User: What surface of the bacterial glycolate utilization protein does this antibody Fv cover?

Target: MITIDDARRVIAAGEARANEIGVPVNIAVLDAGAHLKAFSRMDGAVLGSIDLAMGKARTAVLFQTTSEAVWEYCKPGAPAHGLELSNGGLTPFAGGISLFARDGTVIGAVGVSGGAVPQDLEIAQAAAASVA

Starting Fv: VH: EVQLVQSGAEVKKPGESLKISCKGSGYSIYYYFIGWVRQMPGKGLEWMGIINPYNGYTRYSPSFQGQVTISADKSITTAYLQWSSLKASDTAMYYCARAPKYDRFGLDYWGQGTLVTVSS VL: DIVMTQTPLSSPVTLGQPASISCRSSQSLLHGGIFQYLSWLQQRPGQPPRLLIYKALFRFSGVPDRFSGSGAGTDFTLKISRVEAEDVGVYYCMQSLSLPLTFGGGTKVEIK

In silico complex, binder last:
Amino acid sequence: MITIDDARRVIAAGEARANEIGVPVNIAVLDAGAHLKAFSRMDGAVLGSIDLAMGKARTAVLFQTTSEAVWEYCKPGAPAHGLELSNGGLTPFAGGISLFARDGTVIGAVGVSGGAVPQDLEIAQAAAASVA
Amino acid sequence: EVQLVQSGAEVKKPGESLKISCKGSGYSIYYYFIGWVRQMPGKGLEWMGIINPYNGYTRYSPSFQGQVTISADKSITTAYLQWSSLKASDTAMYYCARAPKYDRFGLDYWGQGTLVTVSS
Amino acid sequence: DIVMTQTPLSSPVTLGQPASISCRSSQSLLHGGIFQYLSWLQQRPGQPPRLLIYKALFRFSGVPDRFSGSGAGTDFTLKISRVEAEDVGVYYCMQSLSLPLTFGGGTKVEIK
């Protein structure tokens, strides 16, 4: 289970990268049960991305992977096409990353939204790297 | 675009030390582990261990724990495999390969291999 | 450790005919409800391994569509719909559910 101290480090690392590249974002940290643990709305971040940041993190933790990896199953022709409509709606694109303890168990997830999808991913990667 | 480039072939005598390298390019080190795989002549693949090049965390296969050292230099995106004292039985091809850190994807991109020959 | 068992050990094939390779794991590779952490690798003569299929079903970038993966749980299959000369080599399955990563013993595909 992710601690509040870990969640604060994740957010701080994400904000630092967002500032370095000049992209204000929303950063959500969920625990292993997909409950909100911490959230940051940077000044100037797009309001519509508040829900997306949480959704990306939720998509990642519910499937214990990345939000982008879930798309492989959702896309037309895929084995679980339509999966993105389950769970109240999933956000199956880059910016959500499950966080793992050293023993490989999922302790939570981070989700980032507010820039272009590659920028959101870059920020999410920096955030996730703070927990290792 | 993703490339893993390994150091060249080595011919060594038993008892000598050796450090071979694997330099990654075209991706961020924060998101990937580097793994090492041995292939003995005419044999299959054996996973030796894995390293997080960003923070140095390593995990070894039990068969290789204490036999080799895996290390990395994050400033140049390079992983290393090192022996303090080579044996003739270390003669093999050694591959590095990249693994996504946050998805149990497995090994995606592979280096070209480094042939290590240990003979008296 | 998860044991991976491949069959056959050798698959001589007439050019243009299909090939089928089986891999069995000692425990289920299913995780997260839908992910099958099984990969297929190809090693052409004198070359490094390359990834063909990941998560049991999906072709990696640049892999021709004559390669397909199927299976679930503990039983997986790699199929080559029409073998070409460039497909000669050894094929390995690999599990990535847990460390240590483990490989099947390999299947040699050759043109007869």

Expert: It covers a patch of helix, strand and loop. VL lies over target F63, Q64, E72, Y73 and P79, VH reaches target I97, Q125, A128 and A129, and both meet target T65. Numbering is sequential along each chain. All structures are computed, and each outcome comes from comparing the scores of predicted interfaces, with nothing measured.

User: What does VL G32I do?

Expert: It is predicted to be helpful and becomes the parent sequence. Glycine in CDR-L1 only grazes target F63, whereas isoleucine rests against F63 and Q64, plausibly burying more surface. Other contacts shift too, with VL I34 reaching target L83.

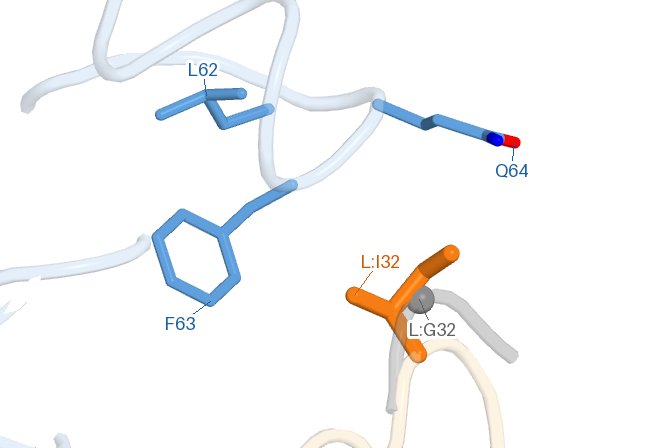
VL G32I near target L62, F63 and Q64, with the old side chain gray, the new one orange and target residues blue. Here and below, any dashes link polar atoms that lie close in one sampled model; some don't hold up in repeat predictions, and the text doesn't count them.

User: And VL I32A?

Expert: Computed binding goes down, so isoleucine stays. Alanine only brushes target F63 and loses Q64, apparently lacking the reach in this background.

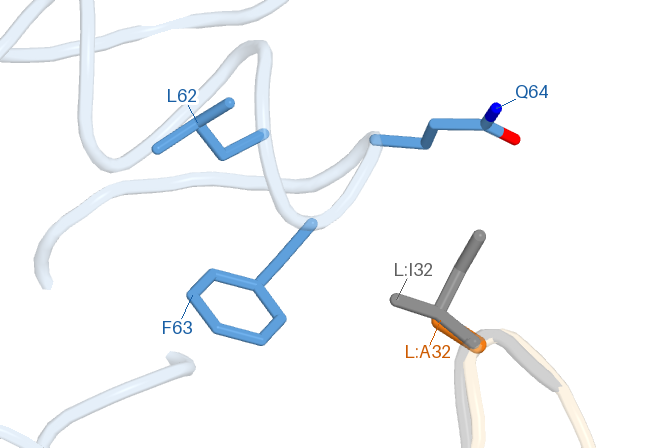
VL I32A beside target L62, F63 and Q64.

User: What about VH Y102T/VL I34Y/VL K55M?

Expert: This variant is predicted to destabilize the complex greatly and is dropped. In the parent sequence, VH Y102 lies against target I97, F100 and A128, VL I34 meets target F63, Y73 and L83, and VL K55 makes only glancing contact. The variant cannot be placed reliably, and no single mutation can be blamed.

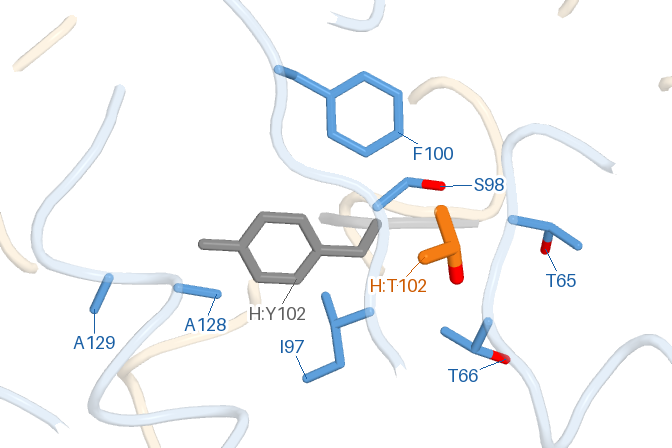
VH Y102T among target I97, F100 and A128.

User: How does VH Y54F fare?

Expert: It is predicted to be harmless, but brings no gain and is not kept. Either ring in CDR-H2 just skims target A129, so the hydroxyl seems to matter little.

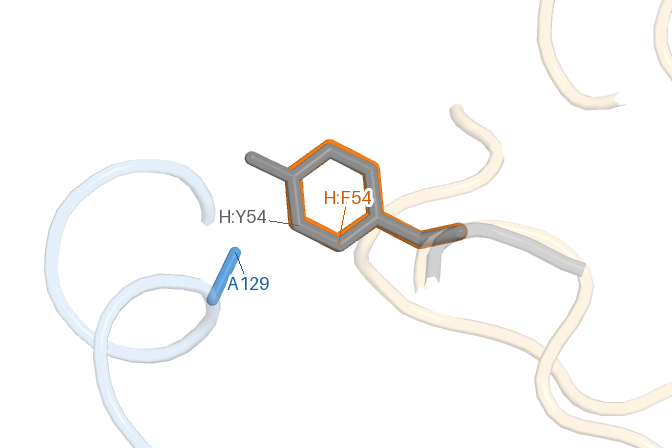
VH Y54F next to target A129.

User: What happens with VH D103H?

Expert: Computed binding falls sharply, and aspartate stays. This CDR-H3 residue hydrogen-bonds to target T65, while the histidine variant has no dependable bound arrangement. A bulkier ring may be unable to stand in for the compact carboxylate.

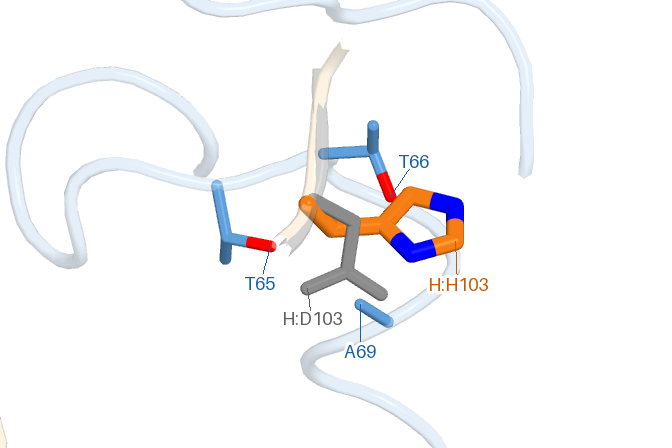
VH D103H with target T65, T66 and A69.

User: And VH N55W/VH D103W/VL Y54N?

Expert: The combination is far inferior by the score and is discarded. Beforehand, VH N55 skirts target R102 and A132, VH D103 bonds to target T65, and the framework residue VL Y54 hydrogen-bonds to target E72. The new pose is too uncertain to read. Replacing D103 is a plausible cause, given the histidine result, but is not isolated here.

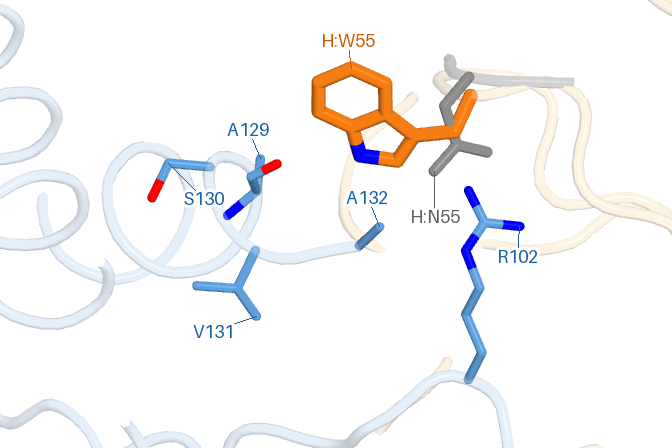
VH N55W, laid onto the earlier design's pose, near target R102, A129 and A132.

User: Does VL L57I change anything?

Expert: Computed binding is about level, so leucine remains. Both isomers sit against target P79 from CDR-L2, suggesting that this nonpolar contact tolerates either branching pattern.

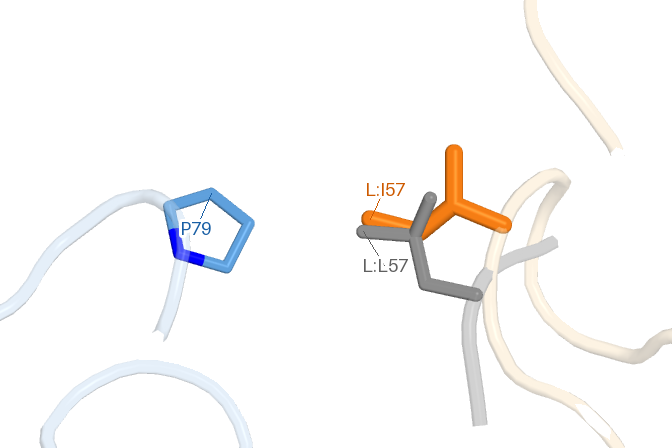
VL L57I beside target P79.

User: What about VH R104H?

Expert: It is predicted to be harmful and is not adopted. Arginine in CDR-H3 lightly touches target Q64, while histidine holds no lasting contact, and VH Y102 loses its hydrogen bond to the target A128 backbone. Arginine's length or charge may help position the loop.

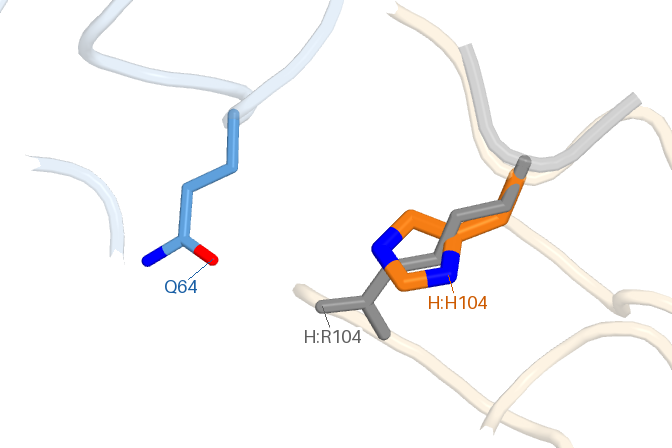
VH R104H near target Q64.

User: How does VH Y31N/VL F35M/VL L99Q do?

Expert: It is predicted to bind more tightly and becomes the parent sequence. In CDR-H1, tyrosine leaned on target I97 and Q125; asparagine keeps only Q125, but adds a hydrogen bond to it. VL M35, flexible and nonpolar, preserves phenylalanine's contacts with target F63, T65 and Y73. Neither residue at VL 99 engages the target steadily. The gain comes despite losing the VH Y102 bond to target A128 and the VL I34 contact with target L83, and cannot be assigned to one mutation.

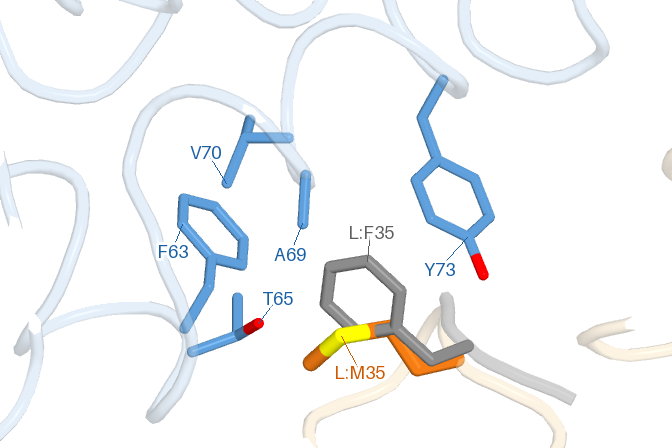
VL F35M among target F63, T65 and Y73.

User: And VL P100T?

Expert: Computed binding goes up, and threonine is carried forward. Neither residue at this CDR-L3 position holds a target contact, so the effect is probably indirect. Removing proline's backbone constraint may let the loop resettle: neighboring VL Q99 now hydrogen-bonds to the target R102 backbone, while VH Y57 stops doing so. VL Y54 also nestles against target E72.

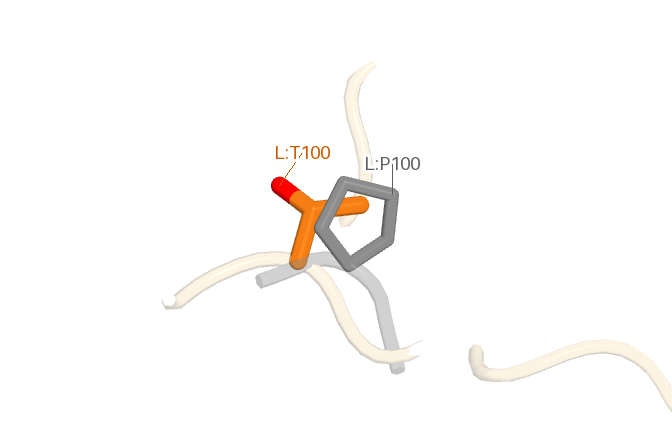
VL P100T, with no target residue close enough to draw.

User: What does VH R104K do?

Expert: The prediction is neutral, and arginine stays. Its faint contacts with target Q64 and G104 vanish, as does the VL M35 contact with target T65. Since lysine is tolerated where histidine is not, a long, positive side chain may matter more than those contacts.

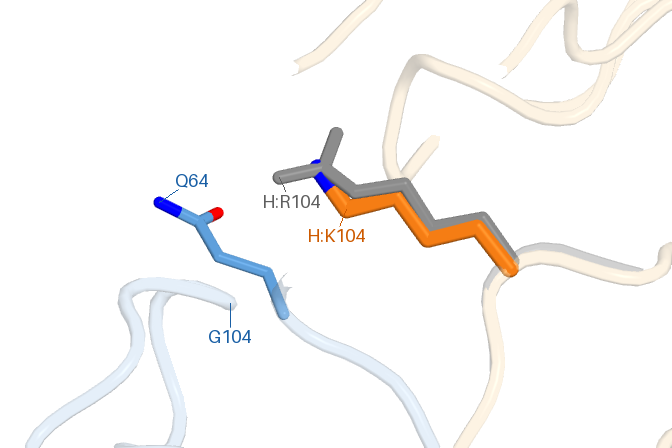
VH R104K with target Q64 and G104.

User: How about VH D103N?

Expert: This variant is predicted to bind more weakly and is set aside. Asparagine is nearly aspartate's size, yet the hydrogen bond to target T65 fades to a slight touch. The charged carboxylate is probably the better acceptor here.

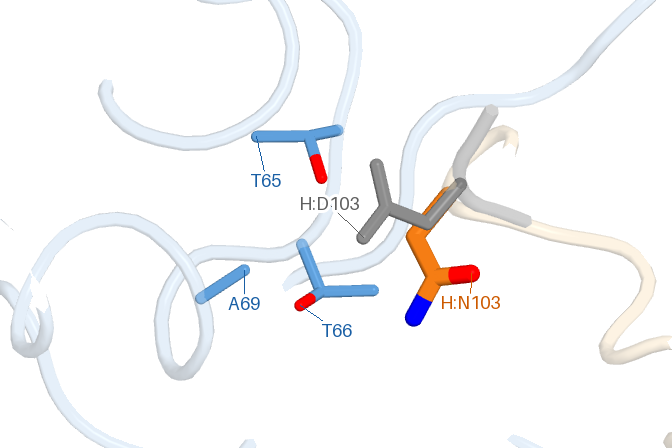
VH D103N beside target T65, T66 and A69.

User: And the reversion VH N31Y?

Expert: By the score it is about equal, so asparagine remains. Tyrosine still lies against target Q125, without the hydrogen bond. That suggests the earlier triple variant's gain does not depend on N31, although the background has since changed.

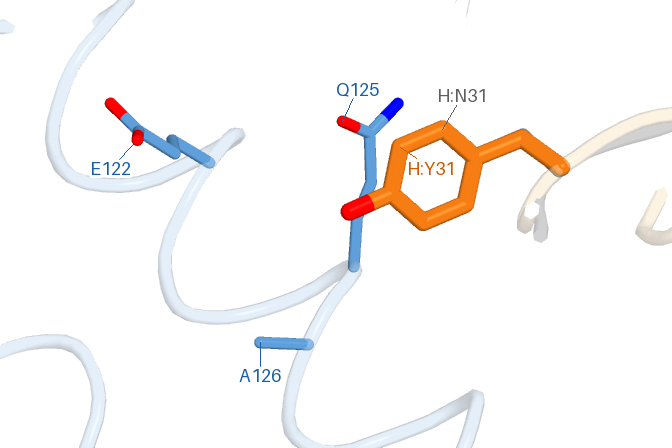
VH N31Y near target E122, Q125 and A126.

User: What happens with VH Y102I?

Expert: It is predicted to be very harmful, and tyrosine stays. The CDR-H3 ring spans target I97, F100 and A128, whereas isoleucine meets T66 and I97, apparently too short to cover this hydrophobic patch. VH N31 also loses its bond to target Q125, and VL L57 leaves target P79. New hydrogen bonds to the target backbone at R102 and D103 do not compensate.

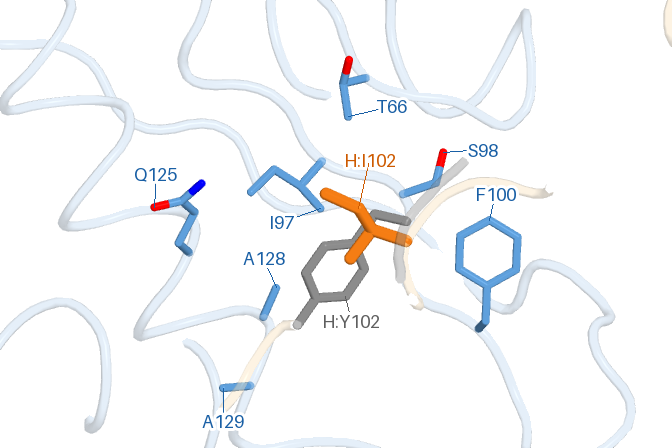
VH Y102I among target T66, I97, F100 and A128.

User: What does VL I32A do in the present parent sequence?

Expert: Here it is predicted to stabilize the complex, and it is kept. Alanine now sits against both target F63 and Q64, as isoleucine does, while VL H31 trades its hydrogen bond to target Q64 for packing. The same mutation is unfavorable in the earlier background, so the intervening changes may have seated CDR-L1 where a methyl group suffices.

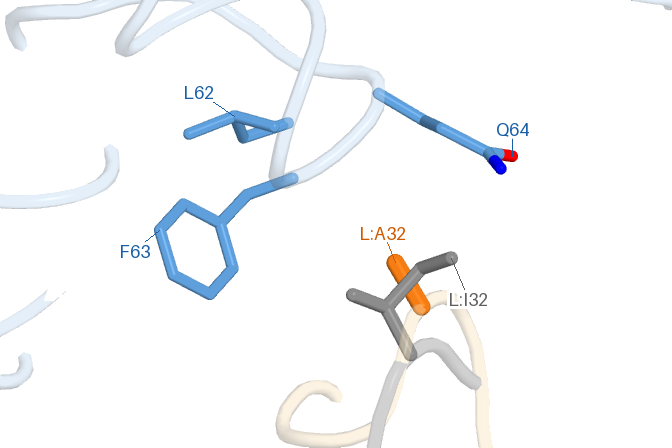
VL I32A with target L62, F63 and Q64.

User: And VL Q36L?

Expert: Computed binding hardly moves, so glutamine stays. Both side chains only graze target Y73 from CDR-L1, which may be why polarity matters little. VL I34 loses contact with target F63 at no evident cost.

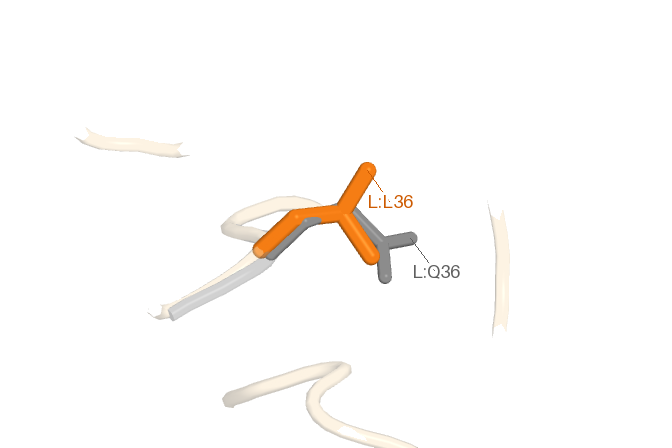
VL Q36L, with no target residue within drawing range.

User: What about VH Y54E/VH R104I/VL F58I?

Expert: It is predicted to bind far more weakly and is dropped. In the parent sequence, VH Y54 skims target A129, VH R104 now rests on target F100, and VL F58 in CDR-L2 covers target E72 and Y73. Losing an aromatic face or a positive charge could matter, but without a trustworthy pose the contacts cannot settle the cause.

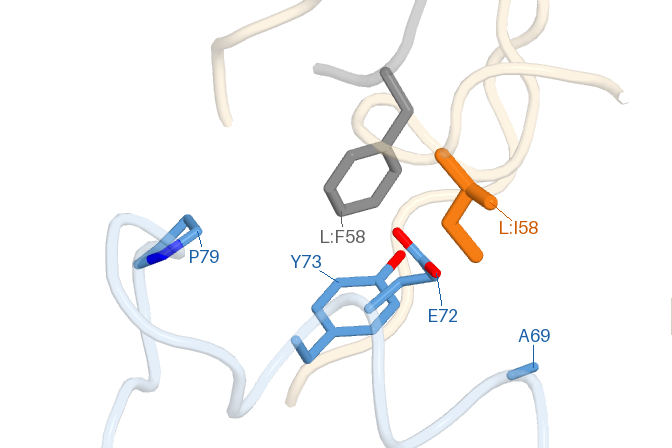
VL F58I near target A69, E72, Y73 and P79.

User: Which design is best overall?

Expert: The one carrying VH Y31N/VL G32A/VL F35M/VL L99Q/VL P100T is far superior to the start by the score, and its interface is predicted with confidence.

Final Fv: VH: EVQLVQSGAEVKKPGESLKISCKGSGYSIYNYFIGWVRQMPGKGLEWMGIINPYNGYTRYSPSFQGQVTISADKSITTAYLQWSSLKASDTAMYYCARAPKYDRFGLDYWGQGTLVTVSS VL: DIVMTQTPLSSPVTLGQPASISCRSSQSLLHAGIMQYLSWLQQRPGQPPRLLIYKALFRFSGVPDRFSGSGAGTDFTLKISRVEAEDVGVYYCMQSLSQTLTFGGGTKVEIK

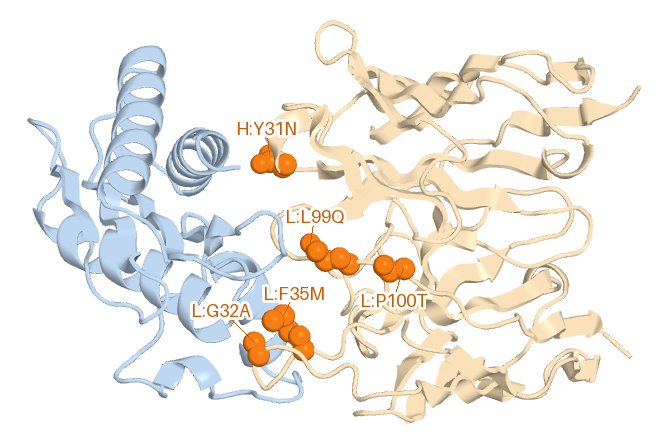
The whole final complex, with the target pale blue, the binder pale orange and side chains that differ from the start as orange spheres.

User: What does this target want from a binder?

Expert: The predictions most clearly favor three features of CDR-H3: a broad aromatic ring at VH 102 over target I97, F100 and A128, aspartate at VH 103 bonding to target T65, and a long, positive side chain at VH 104.

In VL, they favor nonpolar residues at 32, 34 and 35 across target F63, Q64, T65 and Y73, with the best size at 32 depending on the surrounding sequence. They also prefer threonine to proline at VL 100. VL Y54, K55 and F58 meet target E72 through a hydrogen bond, a salt bridge and packing, respectively, though none is tested alone.

VH 31, VH 54, VL 36 and VL 57 tolerate the single mutations tried. The predictions argue against shrinking VH Y102, replacing VH D103 even with asparagine, or putting histidine at VH 104.